Engineer: The target is a DUF2218 domain-containing protein: MRRSRVHHTGRPFARTQESPMPTSLGRATTDAAPRYAKQLASHFGRKIPSEATPDGGHRLTFQQTDVLLQPAADHLLIRVTAPDASALSSIREVVGSHLERFGQRNELSVTWDEPSDD

The starting binder is a nanobody: EVQLVESGGGVVQPGRSLRLSCAASGFIFSVYDMHWVRQAPGKGLEWIGNINFDDDTNYNPSLKSLVTISRDDSTNTLYLQMNSLRAEDTAIYYCARNPGGSRDYGDIRGMDYWGKGTLVTVSS

Here is the predicted structure of the unmutated complex.
Amino acid sequence: MRRSRVHHTGRPFARTQESPMPTSLGRATTDAAPRYAKQLASHFGRKIPSEATPDGGHRLTFQQTDVLLQPAADHLLIRVTAPDASALSSIREVVGSHLERFGQRNELSVTWDEPSDD
Amino acid sequence: EVQLVESGGGVVQPGRSLRLSCAASGFIFSVYDMHWVRQAPGKGLEWIGNINFDDDTNYNPSLKSLVTISRDDSTNTLYLQMNSLRAEDTAIYYCARNPGGSRDYGDIRGMDYWGKGTLVTVSS
Repeated sequence: MRRSRVHHTGRPFARTQESPMPTSLGRATTDAAPRYAKQLASHFGRKIPSEATPDGGHRLTFQQTDVLLQPAADHLLIRVTAPDASALSSIREVVGSHLERFGQRNELSVTWDEPSDD
Repeated sequence: EVQLVESGGGVVQPGRSLRLSCAASGFIFSVYDMHWVRQAPGKGLEWIGNINFDDDTNYNPSLKSLVTISRDDSTNTLYLQMNSLRAEDTAIYYCARNPGGSRDYGDIRGMDYWGKGTLVTVSS
């Protein structure tokens, strides 16, 4: 049985089609997720606004692109929400390549889901 | 679409200075590491240097006293200042971007997009 999602749209605006900000989820299998999340946040925090979250994770704000680093027991989840597909791609590449460098000894790799609009 | 467009090349006399520009579009310029690479006629690619997202710079040791790399994130533009040009500086100059995951800054295999280049000819 498929559940339907109901979303009530607001009144139309003149210039734009409603388009939620694209979101992509990345996943890196590791038992050291909190350490990698902190390492990413430390690295980018030299220039990019960074804050810790209550779950031991971190939020990075790349201009209009939000990156949430959520550690779990067996993986690091990376949630990227961006204003468009180009920004989404840029941030996935930059964050992914740094995480893979930090975890190179353990052959850490990031797998990204297809982008979604909600 | 990612684009990198170099400009400012041309014919210049020995001993003069030249500033090249690279205009970027189609990606978040400010989070990428940016590089300059050149290729002299009949030679391989020679890495000049880079500027990281946090404005840290690294240079080919043989060129360090002759070049300065800067970036302007508000205009999505990368710059290369070259001083005291000589005939051996005749080359096509490319800008390239790197997502920034490698410590080997001179490894051109890490550049995922390249401009078309701008020709600099140092000649009397």

How does it sit on the target?

Analyst: All structures and binding outcomes here are computed rather than measured. Numbering runs sequentially along each chain, with no antibody scheme.

The binder's CDR1 rests against a target helix, with I28, V31 and Y32 covering a patch around target S90, I91 and V94. In CDR2, F53 lies against target H43, F44 and K47, while D54 pairs with target R46. Binder D55 and framework D73 form salt bridges with target K47. In CDR3, P99 touches target E93, V94 and S97, and the G101 backbone hydrogen-bonds to target R101. Binder R103 and D112 sit near like charges, target R101 and E93 respectively.

Engineer: What would you expect from a round combining Y to F at position 32 and R to E at position 103?

Analyst: Expect stronger binding, probably. Binder F32 touches target S90 and V94 as the tyrosine did, while E103 turns a repulsion from target R101 into a salt bridge. The charge reversal is a plausible cause, but the swaps come together, so neither gets sole credit. Both enter the template, the best design so far, on which each new swap is made.

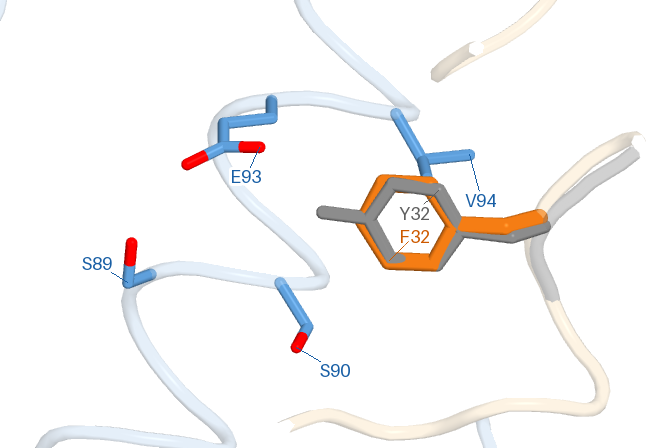
Y to F at position 32, with the old side chain gray, the new one orange, and target S89, S90, E93 and V94 blue. Each close-up shows one of several predicted models, with close polar atoms joined by dashes; the text goes by what most predictions agree on, which may be fewer bonds.

Engineer: What happens to binding if we go with G to S at position 106?

Analyst: It is predicted to be roughly unchanged. Neither residue makes a lasting target contact from this CDR3 position. A hydrogen bond between binder S30 and target Q63 drops out at little apparent cost. The template keeps glycine.

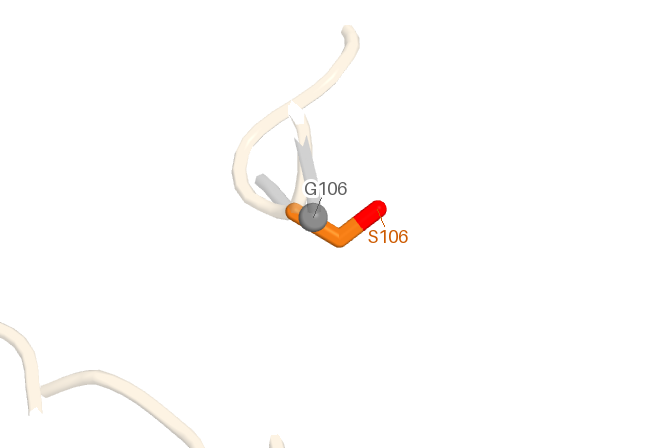
G to S at position 106, with no target residue near enough to draw.

Engineer: What is your best estimate for G to A at position 101?

Analyst: It weakens binding greatly, by this estimate. The glycine backbone hydrogen-bonds to target H98 and R101, whereas alanine only leans against them. Binder P99 also loses target V94, and CDR1 loses hydrogen bonds to target S86 and Q63. Even a methyl group may disturb how this loop fits the helix, so glycine stays.

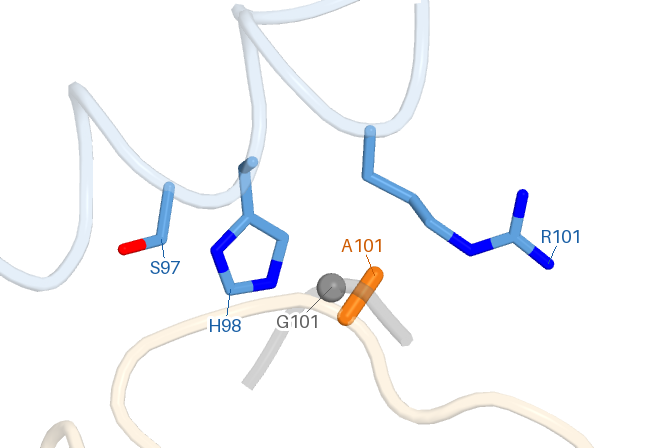
G to A at position 101, beside target S97, H98 and R101.

Engineer: How should F to A at position 32 compare with the template?

Analyst: Binding is likely much impaired. The binder's ring covers target S90 and V94, and with alanine the nanobody cannot be placed reliably. I infer that this patch needs a large hydrophobic side chain. The template retains F32.

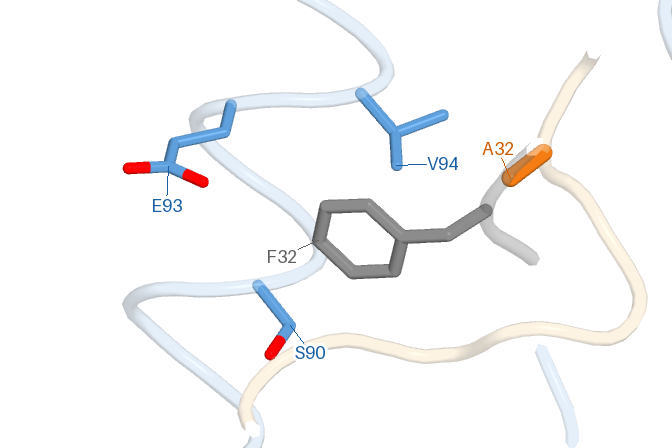
F to A at position 32, beside target S90, E93 and V94.

Engineer: What does G to H at position 101 do to affinity?

Analyst: It sharply reduces predicted affinity. Histidine gives up the backbone bonds to target H98 and R101 and finds no stable replacement. Next door, binder G100 loses its bond to target S97, and P99 leaves target V94. The loop seems to accommodate the ring poorly, and the swap is dropped.

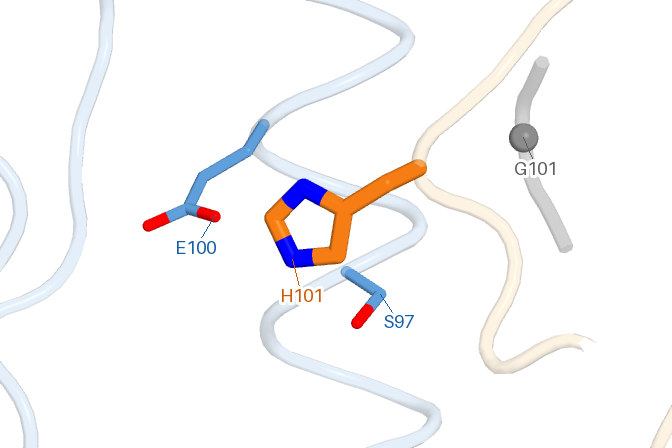
G to H at position 101, with the old binder overlaid on the new pose near target S97 and E100.

Engineer: Does G to L at position 101 damage the interface?

Analyst: Yes, binding likely suffers badly. Leucine reaches target F102, but the backbone bonds to target H98 and R101 go, as do contacts from binder P99 and G100 to target V94 and S97. A new hydrophobic contact apparently cannot pay for unseating the loop. The template is unchanged.

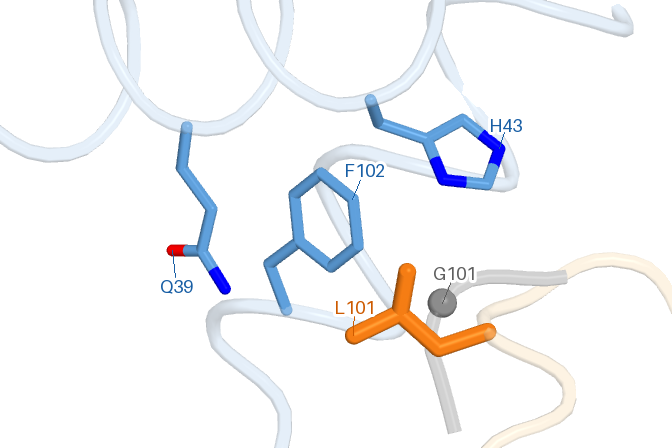
G to L at position 101, with the old binder overlaid on the new pose near target Q39, H43 and F102.

Engineer: What would you expect from V to D at position 31?

Analyst: Expect far weaker binding. In the template, binder V31 nestles against target F62 and I91, and the aspartate variant has no dependable docking position. Burying a carboxylate among nonpolar groups strips away its water without supplying a partner, which probably explains the loss. Valine stays.

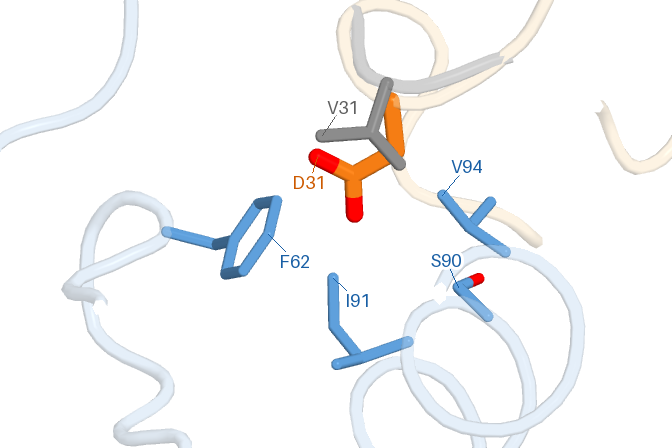
V to D at position 31, with the variant overlaid on the earlier pose beside target F62, S90, I91 and V94.

Engineer: What happens if we go with E to Q at position 103?

Analyst: Modelled binding gets weaker. Glutamine still touches target R101 but cannot form the salt bridge. Contacts shift elsewhere too: CDR1 loses backbone bonds to target S86 and S90 while picking up contacts with target Q63 and I48, and binder R71 comes near the like charge of target K47. Since the two side chains are similar in size, the charge seems to matter. E103 remains.

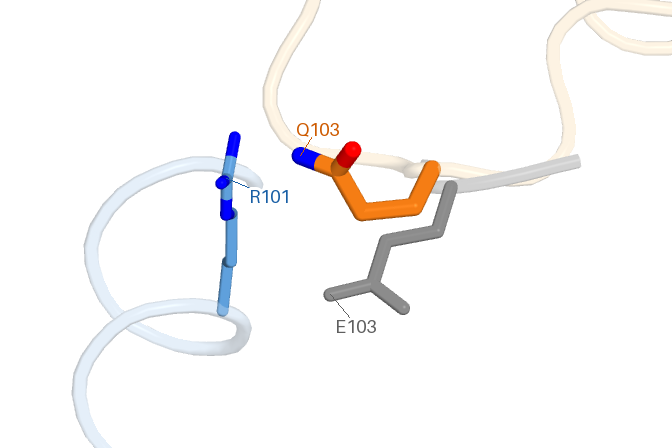
E to Q at position 103, with the old binder overlaid on the new pose beside target R101.

Engineer: Would D to W at position 112 strengthen, weaken or preserve binding?

Analyst: It weakens it severely, by this estimate. Binder D112 sits near the like charge of target E93, so replacing it might seem helpful, yet with tryptophan no trustworthy complex emerges. The bulky ring may crowd the site, or aspartate may support the shape of CDR3, but the contacts do not settle it. The template keeps D112.

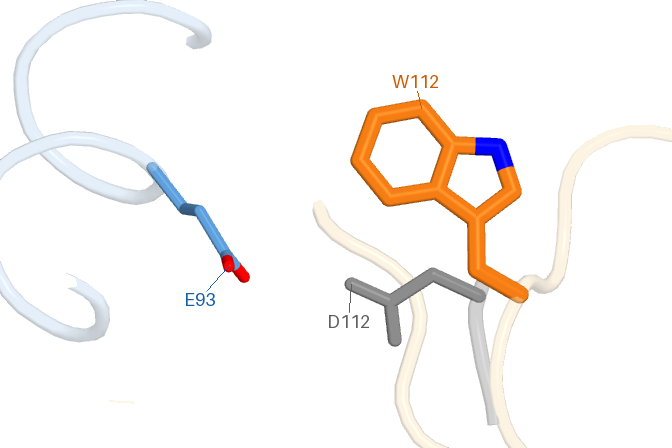
D to W at position 112, with the variant overlaid on the earlier pose beside target E93.

Engineer: Give me the expected outcome of R to Y at position 97.

Analyst: Binding is likely far poorer than the template's. Binder R97 forms a salt bridge with target E93, while tyrosine holds on to nothing. CDR3 finds other hydrogen bonds, including binder Y113 to target E93, but CDR1 loses its bonds to target S86 and Q63. The rearrangement apparently cannot replace the charge pair, so arginine stays.

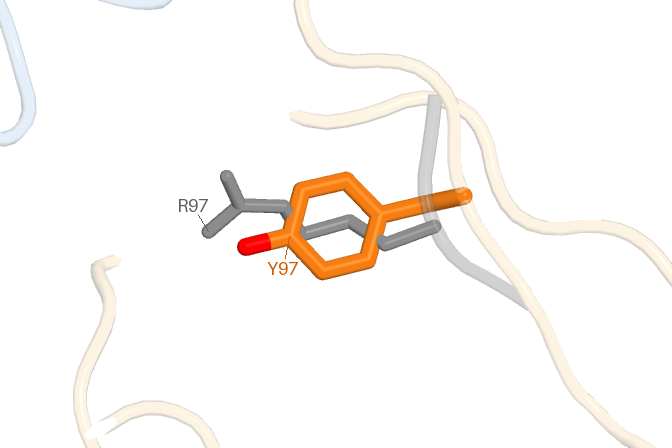
R to Y at position 97, with the old binder overlaid on the new pose and no target residue near enough to draw.

Engineer: What does I to L at position 28 do to affinity?

Analyst: It raises predicted affinity. Leucine keeps the backbone bond to target S90 and the contact with I91, though it no longer rests against target A87 and S90. Binder D54 gains contact with target K47, while binder S30 and P99 let go of target Q63 and E93 respectively. Leucine's branching may fit better, but the contacts offer no clear explanation. L28 joins the template.

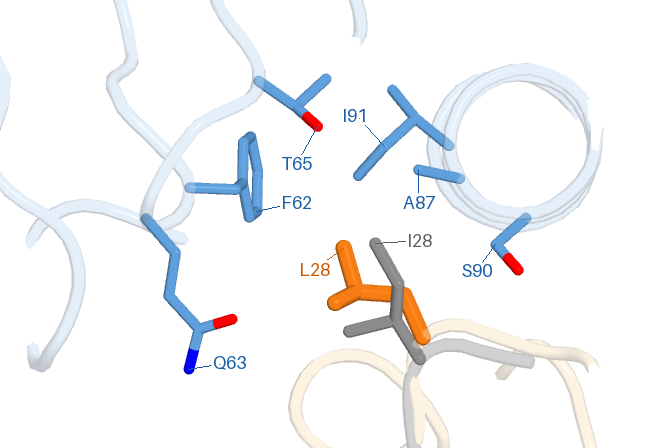
I to L at position 28, among target F62, Q63, T65, A87, S90 and I91.

Engineer: On this new template, does G to H at position 101 damage the interface?

Analyst: Yes, binding likely suffers, though the drop is smaller than before. Glycine here bonds through its backbone to target H98. Histidine keeps that bond, lies against H98 and adds a backbone bond to target R101. Yet binder P99 again loses target V94, and G100 its bond to target S97. Every replacement at this position costs the V94 contact, suggesting that a side chain displaces the neighboring stretch of loop. Glycine is retained.

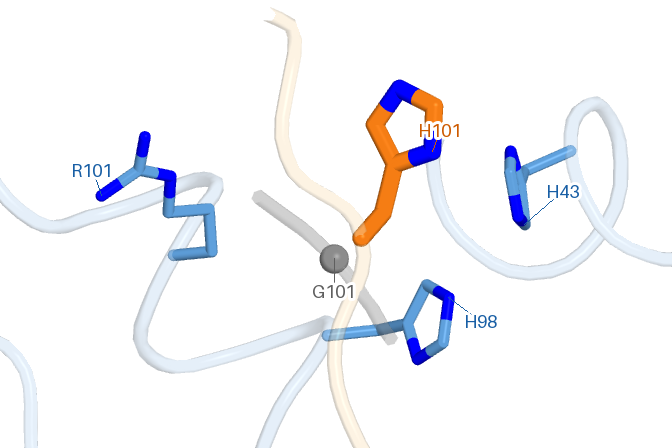
G to H at position 101, beside target H43, H98 and R101.

Engineer: What would you expect from R to N at position 97?

Analyst: Expect weaker binding. The salt bridge to target E93 disappears, and short, neutral asparagine makes no persistent contact. Binder S30 and P99 regain target Q63 and E93, evidently without compensating. Together with the tyrosine round, this points to a need for arginine's reach and charge, and the template keeps it.

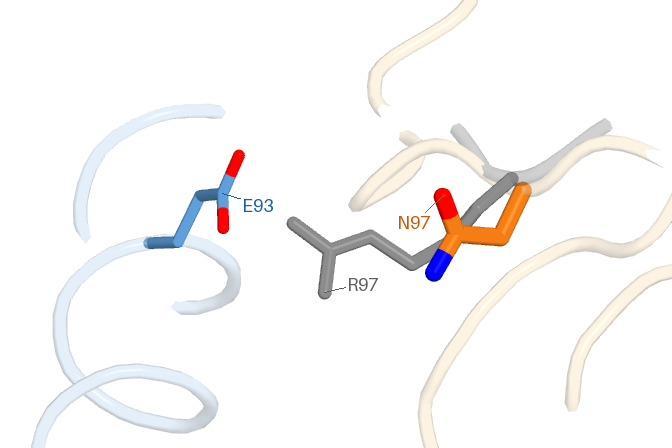
R to N at position 97, beside target E93.

Engineer: What happens with L to Q at position 28 together with F to T at position 32?

Analyst: Predicted binding gets much weaker. Binder L28 and F32 cover target S90, I91 and V94, and with these polar replacements the nanobody's placement becomes uncertain. Losing hydrophobic cover is a reasonable explanation, though the blame cannot be divided between the swaps. Neither is kept.

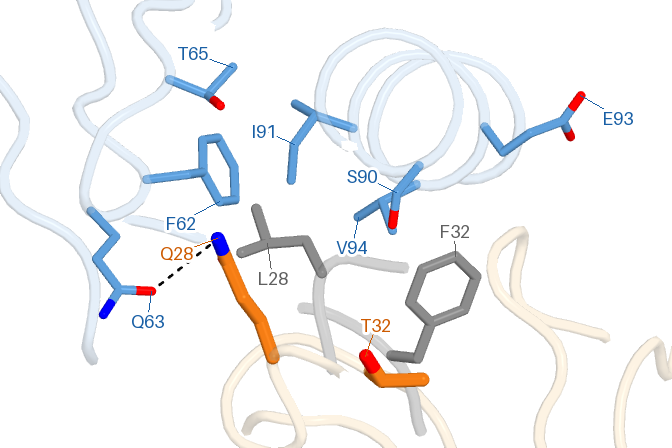
L to Q at position 28 and F to T at position 32, near target F62, Q63, S90, I91 and V94.

Engineer: What is your best estimate for N to D at position 52?

Analyst: It strengthens binding, by this estimate. Neither residue touches the target consistently, but neighboring binder F53 gains target I48, and binder S30 recovers its hydrogen bond to target Q63. The effect looks indirect: aspartate may adjust CDR2, or its charge may suit the positive region around target R46 and K47. D52 enters the template.

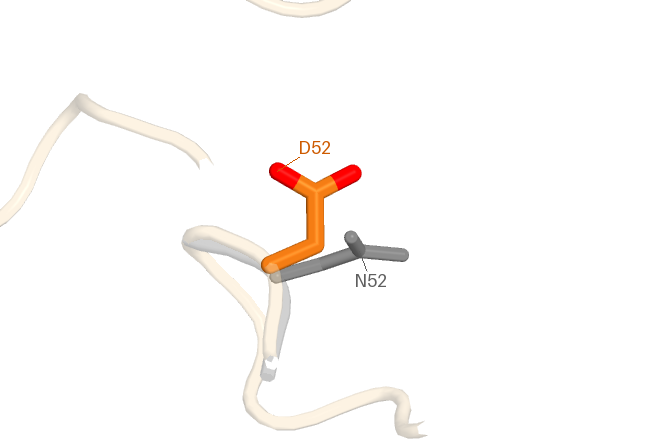
N to D at position 52, with no target residue near enough to draw.

Engineer: How should I to L at position 108 compare with the template?

Analyst: Binding is likely comparable. This CDR3 position has no sustained target contact with either side chain, so a conservative swap presumably has little to alter. The template stays with isoleucine.

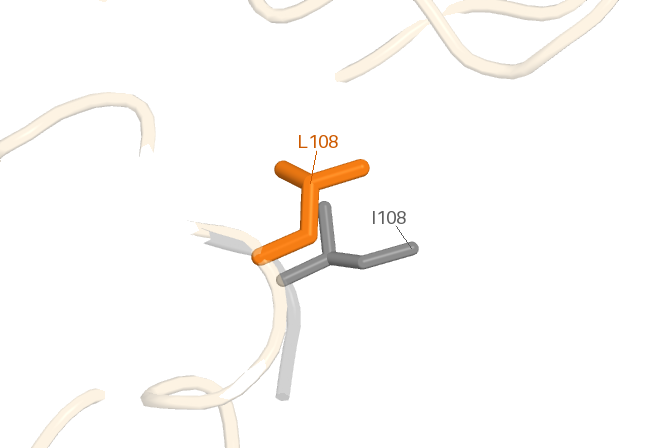
I to L at position 108, with no target residue near enough to draw.

Engineer: What does D to G at position 55 do to affinity?

Analyst: It reduces computed affinity. Binder D55 forms a salt bridge with target K47, and glycine offers nothing in its place. Binder F53 also loses target I48, perhaps because CDR2 is less firmly held. Aspartate stays.

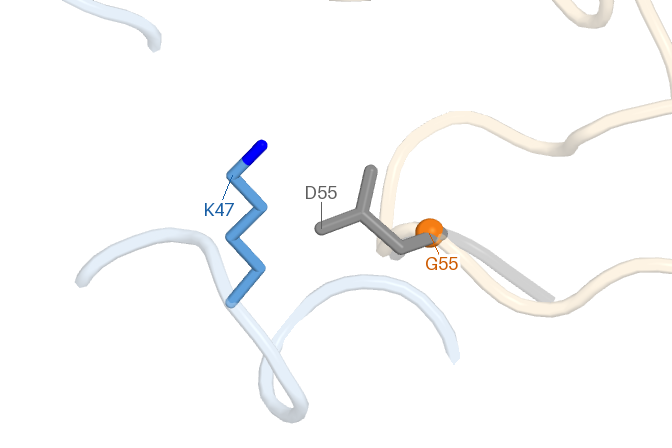
D to G at position 55, beside target K47.

Engineer: Which design comes out best overall?

Analyst: The one carrying I to L at position 28, Y to F at position 32, N to D at position 52 and R to E at position 103. It is predicted to bind far better than the start, with a confidently modelled interface.

Its sequence is: EVQLVESGGGVVQPGRSLRLSCAASGFLFSVFDMHWVRQAPGKGLEWIGNIDFDDDTNYNPSLKSLVTISRDDSTNTLYLQMNSLRAEDTAIYYCARNPGGSEDYGDIRGMDYWGKGTLVTVSS

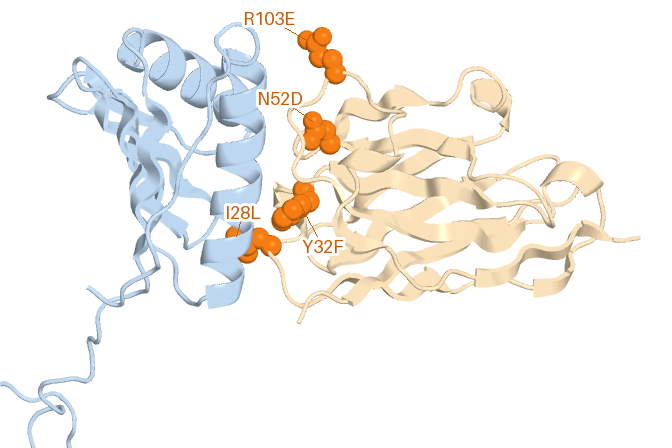
The whole final complex, with the target pale blue, the binder pale orange and side chains that differ from the start as orange spheres.

Engineer: So what does this target want from a binder?

Analyst: The predictions favor hydrophobic contacts flanked by matched charges. Binder L28, V31 and aromatic F32 cover the patch formed by target F62, I91 and V94, while binder F53 lies against target H43, F44, K47 and I48. Acidic binder residues at 54, 55 and 73 meet target R46 and K47, and aspartate at 52 seems to help indirectly. In CDR3, the favored residues are arginine at 97 for target E93, glutamate at 103 for target R101, and glycine at 101, which appears to let P99 and G100 settle against the helix.

The predictions argue against shrinking the CDR1 hydrophobic residues or making them polar, removing the charges at binder positions 55, 97 or 103, adding a side chain at 101, or placing tryptophan at 112. Modest swaps at 106 and 108, which lack steady target contact, are expected to change little.